Client: Which surface of the target does this binder cover?

Consultant: A mostly helical patch, with its neighbouring loops, on a thioesterase from Streptomyces coelicoflavus. The binder is a nanobody. All the structures and binding effects we discuss are predicted by computer, and none is measured in a laboratory.

Client: Here is the target sequence: MTGLPLFRSTVRPEWIDYNGHMSEAFYVLVFGHATDALMIGTGLDSGYRESTGCSLYTVESHIRFLRDVPEAAHLALRSRVLGAAARKARFVHEMYVVPGPESEPVPDAAPVATTELLAVHVDRQAGRAAEFPAAVRRRFTELTEPAPDWAGRSIAAVS

And here is the starting nanobody: DVQLVESGGGLVQPGGSLRLSCAASGFTESPSLEGWFRQAPGKEREFIGAILPSRGQIFYAVSVKGRFTISRDNSKNTLYLQMNSLRPEDTAVYYCAAIVLREGTGEPEEYWGQGTLVTVSS

Structure prediction before any mutation:
């Protein structure tokens, strides 16, 4: 497998607000689940946590809510690794509404939401940052791709 | 076995307050979300608010923001909903819920309490 698979989720009726659209909390929930899937795909699964006592902790995230998500929508999330250092990784998730639970986004689809994350590899017992094992860092390096145009944005100032 | 047990519902006058509790037990994996929903007679179930425990983020529905507060007592494994400035339209059965993502499945597992009735009436 040369890349991370799409993470898929289907919007539950309970996630819908009074306007008939997915509430903000559930965008964040689905992004969190996509991060869990990325951790599995890079070797940072439950077995890794049990054997090493280490895990990946998000220390910063930046979310854009671009379009409403309707009831019963099928979601596909594309994860992109933007880089890794000895103790840190930077990645994004792009959320798409797709026609069916196994569909892929069309080539020119616009995401309905995005998140950019900075995460730190932490030894939980020591309570401090720890270097990725070589195999994990190599996996992050293999997955690294150029940042999308929207990455690196901050919340704009208002005057 | 996972159990969620709500308590604290009852009759209250408009403008009054109530605190709901949700005692949780039996989880083997930490929930990705713990929250409150409500269902008024003849209406769809409505999201009220939630804590996403990994970072302690709390979200509220617009309809209750500023009036309701969610908190958690980790020592008692209990989620709370403090409801202030209650209105007749807050009358509903209130449910607590937890969402767990099992590693490798990609599908959320939702756990629900049995509900507790809150009636706001003169």
């Amino acid at each position: 497998m040369t890349g991370l698979p799409l993470f898929r989720s289907t919007v539950r009726p309970e996630w819908i607000d009074y306007n008939g659209h997915m509430s903000e909390a559930f965008y964040v929930l689905v992004f969190g689940h996509a991060t869990d899937a990325l951790m599995i795909g890079t070797g940072l699964d439950s077995g890794y946590r049990e054997s090493t006592g280490c895990s990946l902790y998000t220390v910063e995230s930046h979310i854009r809510f671009l379009r409403d998500v309707p009831e019963a929508a099928h979601l596909a999330l594309r994860s992109r690794v933007l880089g890794a250092a000895a103790r840190k990784a930077r990645f994004v998730h792009e959320m798409y509404v797709v026609p069916g639970p196994e569909s892929e986004p069309v080539p020119d689809a616009a995401p309905v939401a995005t998140t950019e994350l900075l995460a730190v590899h932490v030894d939980r017992q020591a309570g401090r940052a720890a270097e990725f094992p070589a195999a994990v860092r190599r996996r992050f390096t293999e997955l690294t791709e150029p940042a999308p145009d929207w990455a690196g944005r901050s919340i704009a100032a208002v005057s | 076995d996972v159990q969620l047990v709500e308590s604290g519902g009852g009759l209250v006058q408009p403008g009054g307050s109530l605190r709901l509790s949700c005692a949780a037990s039996g989880f083997t994996e930490s929930p990705s979300l713990e929250g409150w929903f409500r269902q008024a007679p003849g209406k769809e179930r409505e999201f009220i608010g939630a804590i996403l425990p990994s970072r302690g983020q709390i979200f509220y529905a617009v309809s209750v923001k500023g009036r309701f507060t969610i908190s958690r007592d980790n020592s008692k494994n209990t989620l709370y909903l403090q409801m202030n400035s209650l209105r007749p339209e807050d009358t509903a059965v209130y449910y607590c819920a937890a969402i767990v993502l099992r590693e490798g499945t990609g599908e959320p597992e939702e756990y629900w309490g049995q509900g507790t009735l809150v009636t706001v009436s003169s």

How do they fit together?

Consultant: Numbering runs sequentially along each chain, with no antibody scheme. The binder's L33 in CDR1, L52 and F59 in CDR2, and framework F37 and F47 gather around the target's hydrophobic A25, F26, V28 and L29. Binder S32 and L101 meet target H33. In CDR3, E103 pairs with target R49, and E110 with target R12. This is our first template, meaning the best design so far, on which each mutant is built and against which it is judged.

Client: How would you describe the impact of L33I with R55Y on binding?

Consultant: Strongly negative, the predictions say. Binder L33 rests against target F26 and L29, while R55 in CDR2 only grazes target T58. The mutant has no reliable placement on the target. Isoleucine branches closer to the backbone than leucine and may fit poorly, but either substitution could be responsible.

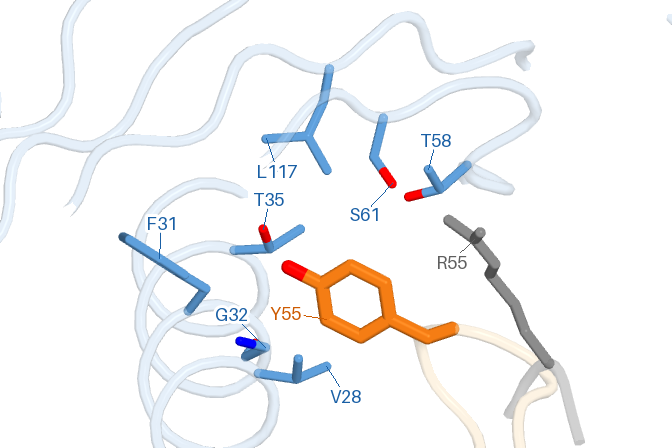
R55Y is shown near target V28, T58 and S61, with the old side chain gray, the new one orange and target residues blue. Here and below, any dashes link polar atoms that lie close in one sampled model; the text counts only contacts that most of the models share.

Client: How do L33N and L101K alter the way the binder recognises the target?

Consultant: Predicted recognition worsens greatly. In the template, L33 covers target F26 and L29, and L101 lies against target H33. The mutant's position is too uncertain to read contacts from. Burying an amide or a charge where leucine sits is plausibly costly, though the effects can't be separated.

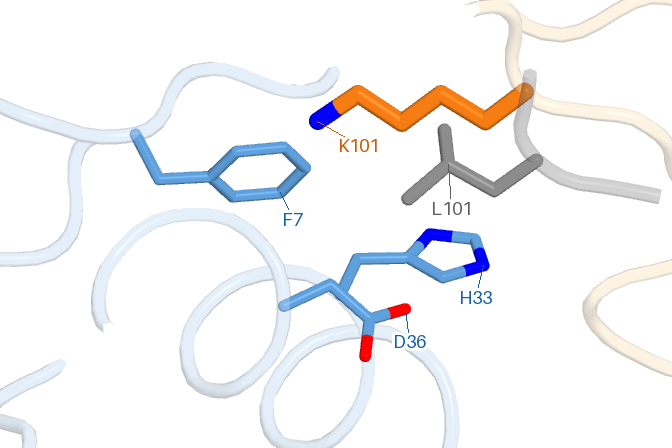
L101K is shown with target F7, H33 and D36.

Client: Is Q57Y with E110N a neutral change as far as binding goes?

Consultant: No, it's predicted to be very detrimental. Binder Q57 in CDR2 just brushes target V28, whereas E110 forms a salt bridge with target R12 and a hydrogen bond to target W15. No convincing complex emerges for the mutant. Uncharged asparagine can't keep that bridge, which makes it a suspect without clearing the tyrosine.

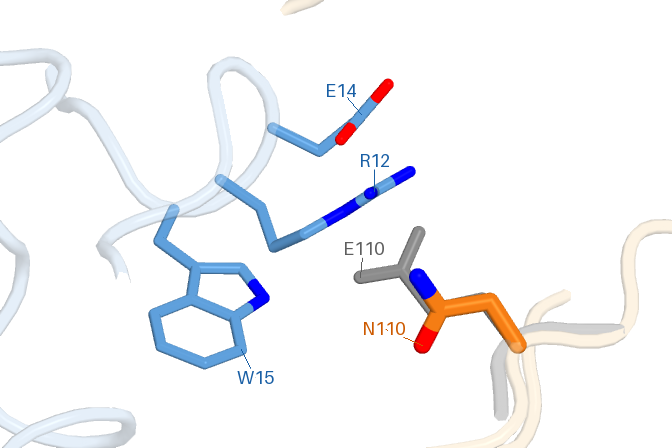
E110N, overlaid on the template's pose, is shown with target R12, E14 and W15.

Client: Do S32I and G104Y leave binding intact?

Consultant: No, they severely impair modelled binding. Binder S32 nestles against target H33 and hydrogen-bonds to it, and G104 in CDR3 skims target I40. The mutant can't be placed with confidence. Isoleucine removes the hydroxyl and tyrosine adds bulk at a flexible glycine, so either might upset the fit.

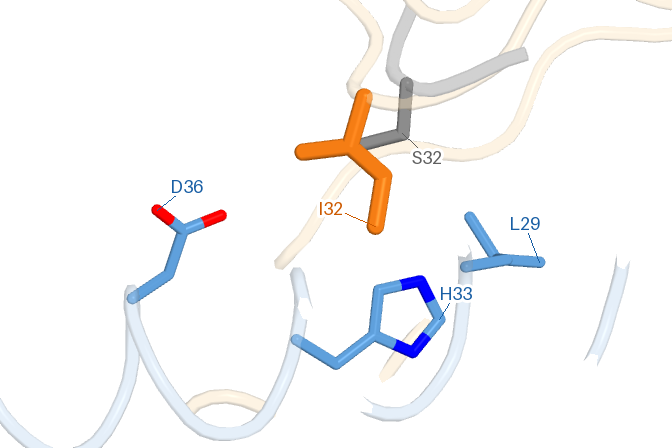
S32I is shown beside target L29, H33 and D36.

Client: Is binding better after R55S and Q57R, or not?

Consultant: Better, yes, as predicted, and this mutant becomes the template. Binder S55 gives up arginine's faint contact with target T58. R57 lightly touches target E24 and I63 as well as V28, while binder E103 loses its bridge to target R49. A positive charge near acidic E24 may help, but such light contacts don't fully explain the gain or tell us which substitution earns it.

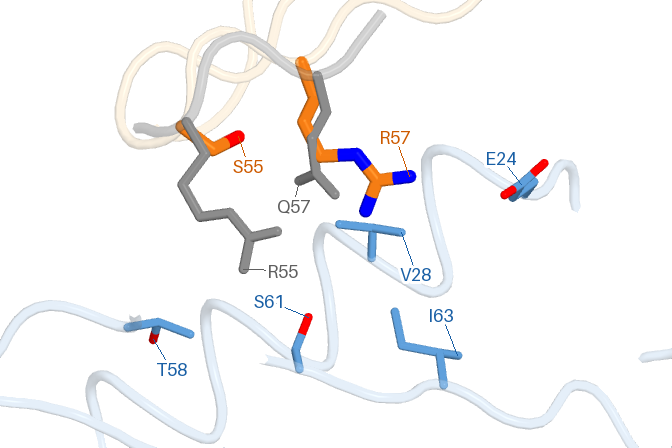
Q57R and R55S are shown with target E24, V28, T58 and I63.

Client: What impact does E110L have on binding?

Consultant: A heavily negative one, by prediction. Template E110 lies against target R12 and E14, bridging to R12 and hydrogen-bonding to target W15. With leucine there is no dependable bound arrangement. Since this substitution comes alone, I infer that those polar interactions are worth more than any relief from the like charge of target E14.

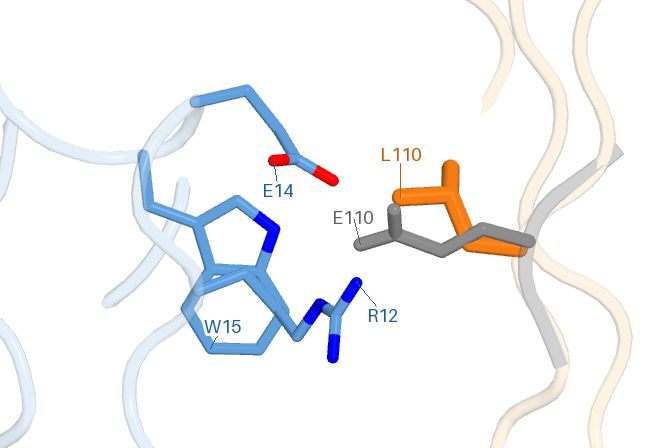
E110L, overlaid on the template's pose, is shown with target R12, E14 and W15.

Client: How does L101F alter recognition of the target?

Consultant: Computed recognition improves, so F101 joins the template. Leucine meets target H33, and the larger ring also reaches target W15 and L29, probably filling the space better. Elsewhere in CDR3, E103 regains its bridge to target R49 and is no longer close in charge to target D45. The binder's G106 backbone hydrogen-bonds to target S9, and its P108 settles against target R12.

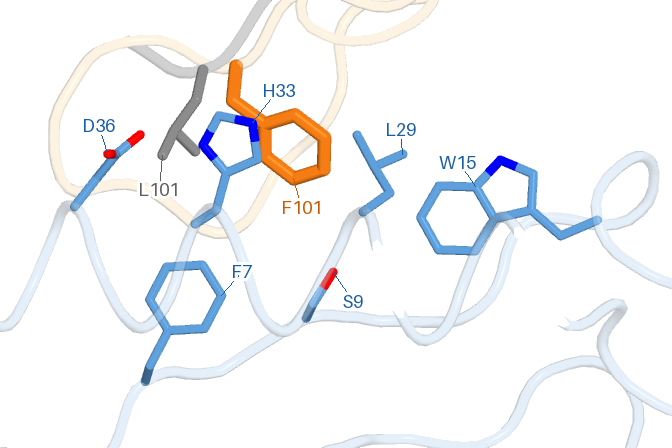
L101F is shown among target F7, W15, L29 and H33.

Client: Is S32L with G106Q neutral for binding?

Consultant: No, it's expected to be highly detrimental. The template has hydrogen bonds from S32 to target H33 and from the G106 backbone to target S9. The mutant yields no trustworthy structure of the complex. Leucine lacks serine's hydroxyl, and glutamine may resist a backbone shape that glycine allows, so both remain suspects.

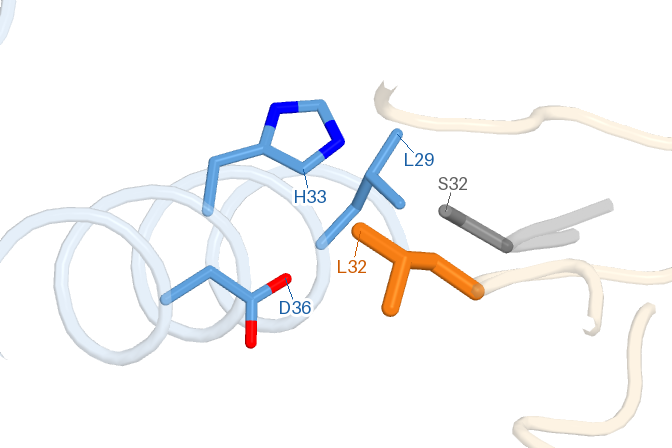
S32L is shown beside target L29, H33 and D36.

Client: Does E110D leave binding intact?

Consultant: No, it impairs predicted binding, and the template stays. Aspartate keeps the salt bridge to target R12 and remains near acidic target E14, but loses the close packing against R12 and the hydrogen bond to target W15. The charge is the same, so the shorter reach is the likely cost.

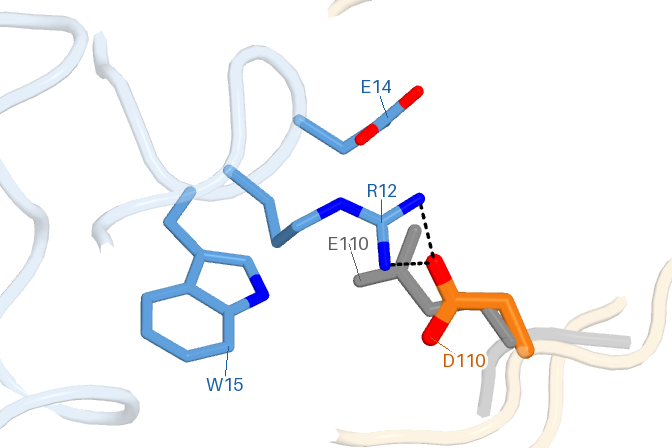
E110D is shown with target R12, E14 and W15.

Client: Is binding better after S32R and F101I?

Consultant: No, it's predicted to be far worse. Template S32 bonds to target H33, and F101 spans target W15, L29 and H33. Where the mutant would sit is unclear. A long, charged arginine and a smaller, branched isoleucine could each disturb the fit around that histidine.

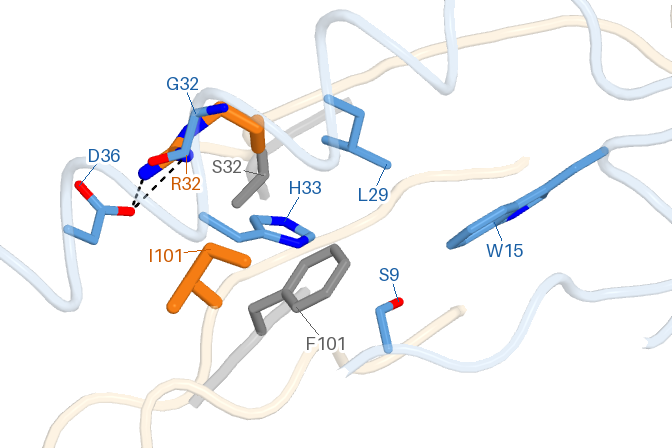
F101I and S32R are shown with target W15, L29, H33 and D36.

Client: How would you describe the impact of R57Y with T105V?

Consultant: Negative, going by the prediction. In the current template, R57 forms a salt bridge with target E24, and T105 in CDR3 grazes target F7. Neither replacement holds a lasting contact. Binder F101 also shifts from target W15 and L29 to F7 and D36, and binder G106 loses its bond to target S9. The missing salt bridge is a plausible cause, though it isn't isolated.

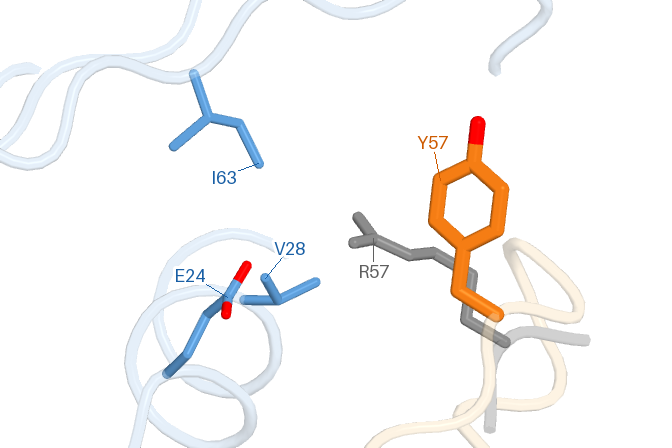
R57Y is shown near target E24, V28 and I63.

Client: What does S54K do to recognition?

Consultant: Predicted recognition is essentially unchanged, so the template keeps S54. That CDR2 serine has no consistent partner, while lysine forms a salt bridge with target D36. Perhaps the attraction only repays the cost of shedding water and restraining a flexible side chain.

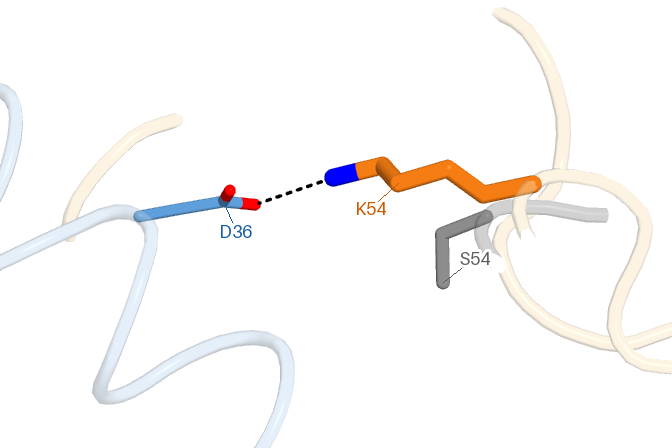
S54K is shown with target D36.

Client: Is E107K with E110D a neutral change?

Consultant: No, it's predicted to be beneficial, and both enter the template. Binder position 107, in CDR3, makes no stable contact before or after. D110 again keeps the bridge to target R12 and loses the bond to target W15. Binder F101 gains target F7, D36 and A37 while leaving W15, and binder I99 releases target W15 and L29.

Because E110D alone fares worse on the same template, E107K makes the difference here. Its own contacts don't explain why. Reversing the charge might reshape the loop or suit the acidic residues on this face of the target.

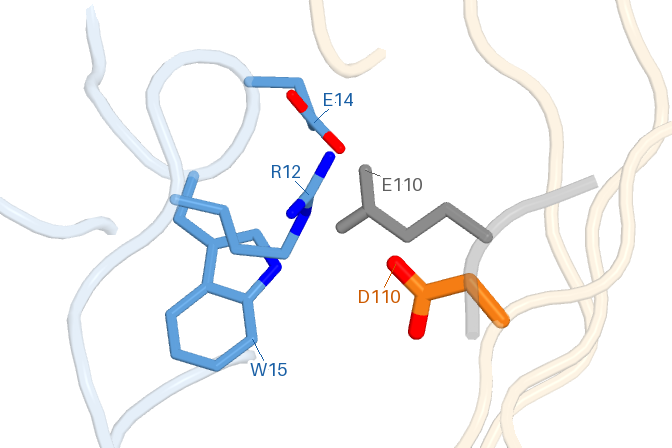
E110D is shown alongside target R12, E14 and W15.

Client: Do R57D and F59Y leave binding intact?

Consultant: No, they sharply impair computed binding. Binder D57 loses the salt bridge to target E24, which it may now repel. Binder Y59 still lies against target E24 and A25 but loses V28, and F101 slips off target A37. The charge reversal seems a likely cause, although tyrosine's added hydroxyl may contribute.

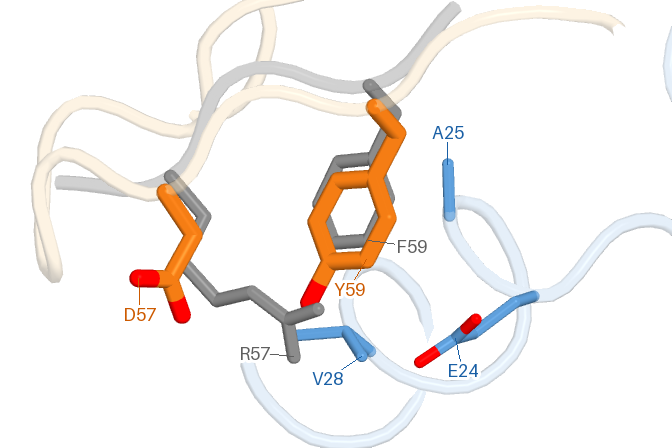
F59Y and R57D are shown with target E24, A25 and V28.

Client: Is binding better after L33F, or not?

Consultant: Not better; it's predicted to be about the same, and L33 stays. Both side chains press against target F26 and L29. The site apparently accepts a larger hydrophobic group without rewarding it.

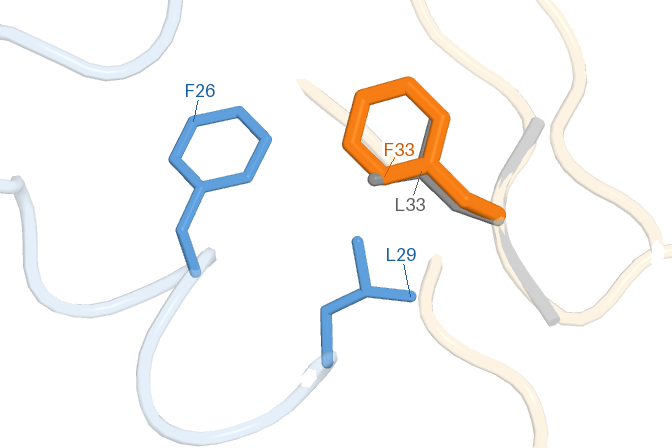
L33F is shown against target F26 and L29.

Client: Which design is best overall?

Consultant: The one carrying R55S, Q57R, L101F, E107K and E110D. Its predicted binding is far better than the starting nanobody's, and its interface is modelled with confidence. Its sequence is: DVQLVESGGGLVQPGGSLRLSCAASGFTESPSLEGWFRQAPGKEREFIGAILPSSGRIFYAVSVKGRFTISRDNSKNTLYLQMNSLRPEDTAVYYCAAIVFREGTGKPEDYWGQGTLVTVSS

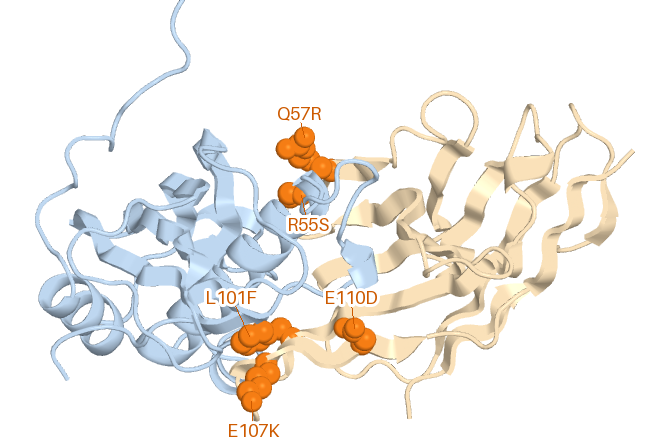
The whole final complex is shown with the target pale blue, the binder pale orange and the side chains that differ from the start as orange spheres.

Client: So what does this target want from a binder?

Consultant: The predictions favor hydrophobic cover for target A25, F26, V28 and L29, supplied by binder L33, F37, F47, L52 and F59. Leucine and phenylalanine serve about equally at 33. Around target H33, they favor an aromatic ring at binder 101 and apparently a small hydrogen-bonding serine at 32, though that serine is never changed alone.

Around this core, the favored design matches charges: binder R57 with target E24, binder E103 with target R49, and an acid at binder 110 with target R12. Aspartate at 110 comes out ahead only when paired with K107, and E103's role rests on contacts alone.

The predictions argue against removing the acid at 110. Less directly, since the evidence comes from paired substitutions, they discourage bulk at 32, isoleucine or asparagine at 33, lysine or isoleucine at 101, and tyrosine or aspartate at 57. An extra salt bridge, as from binder K54, need not improve predicted binding.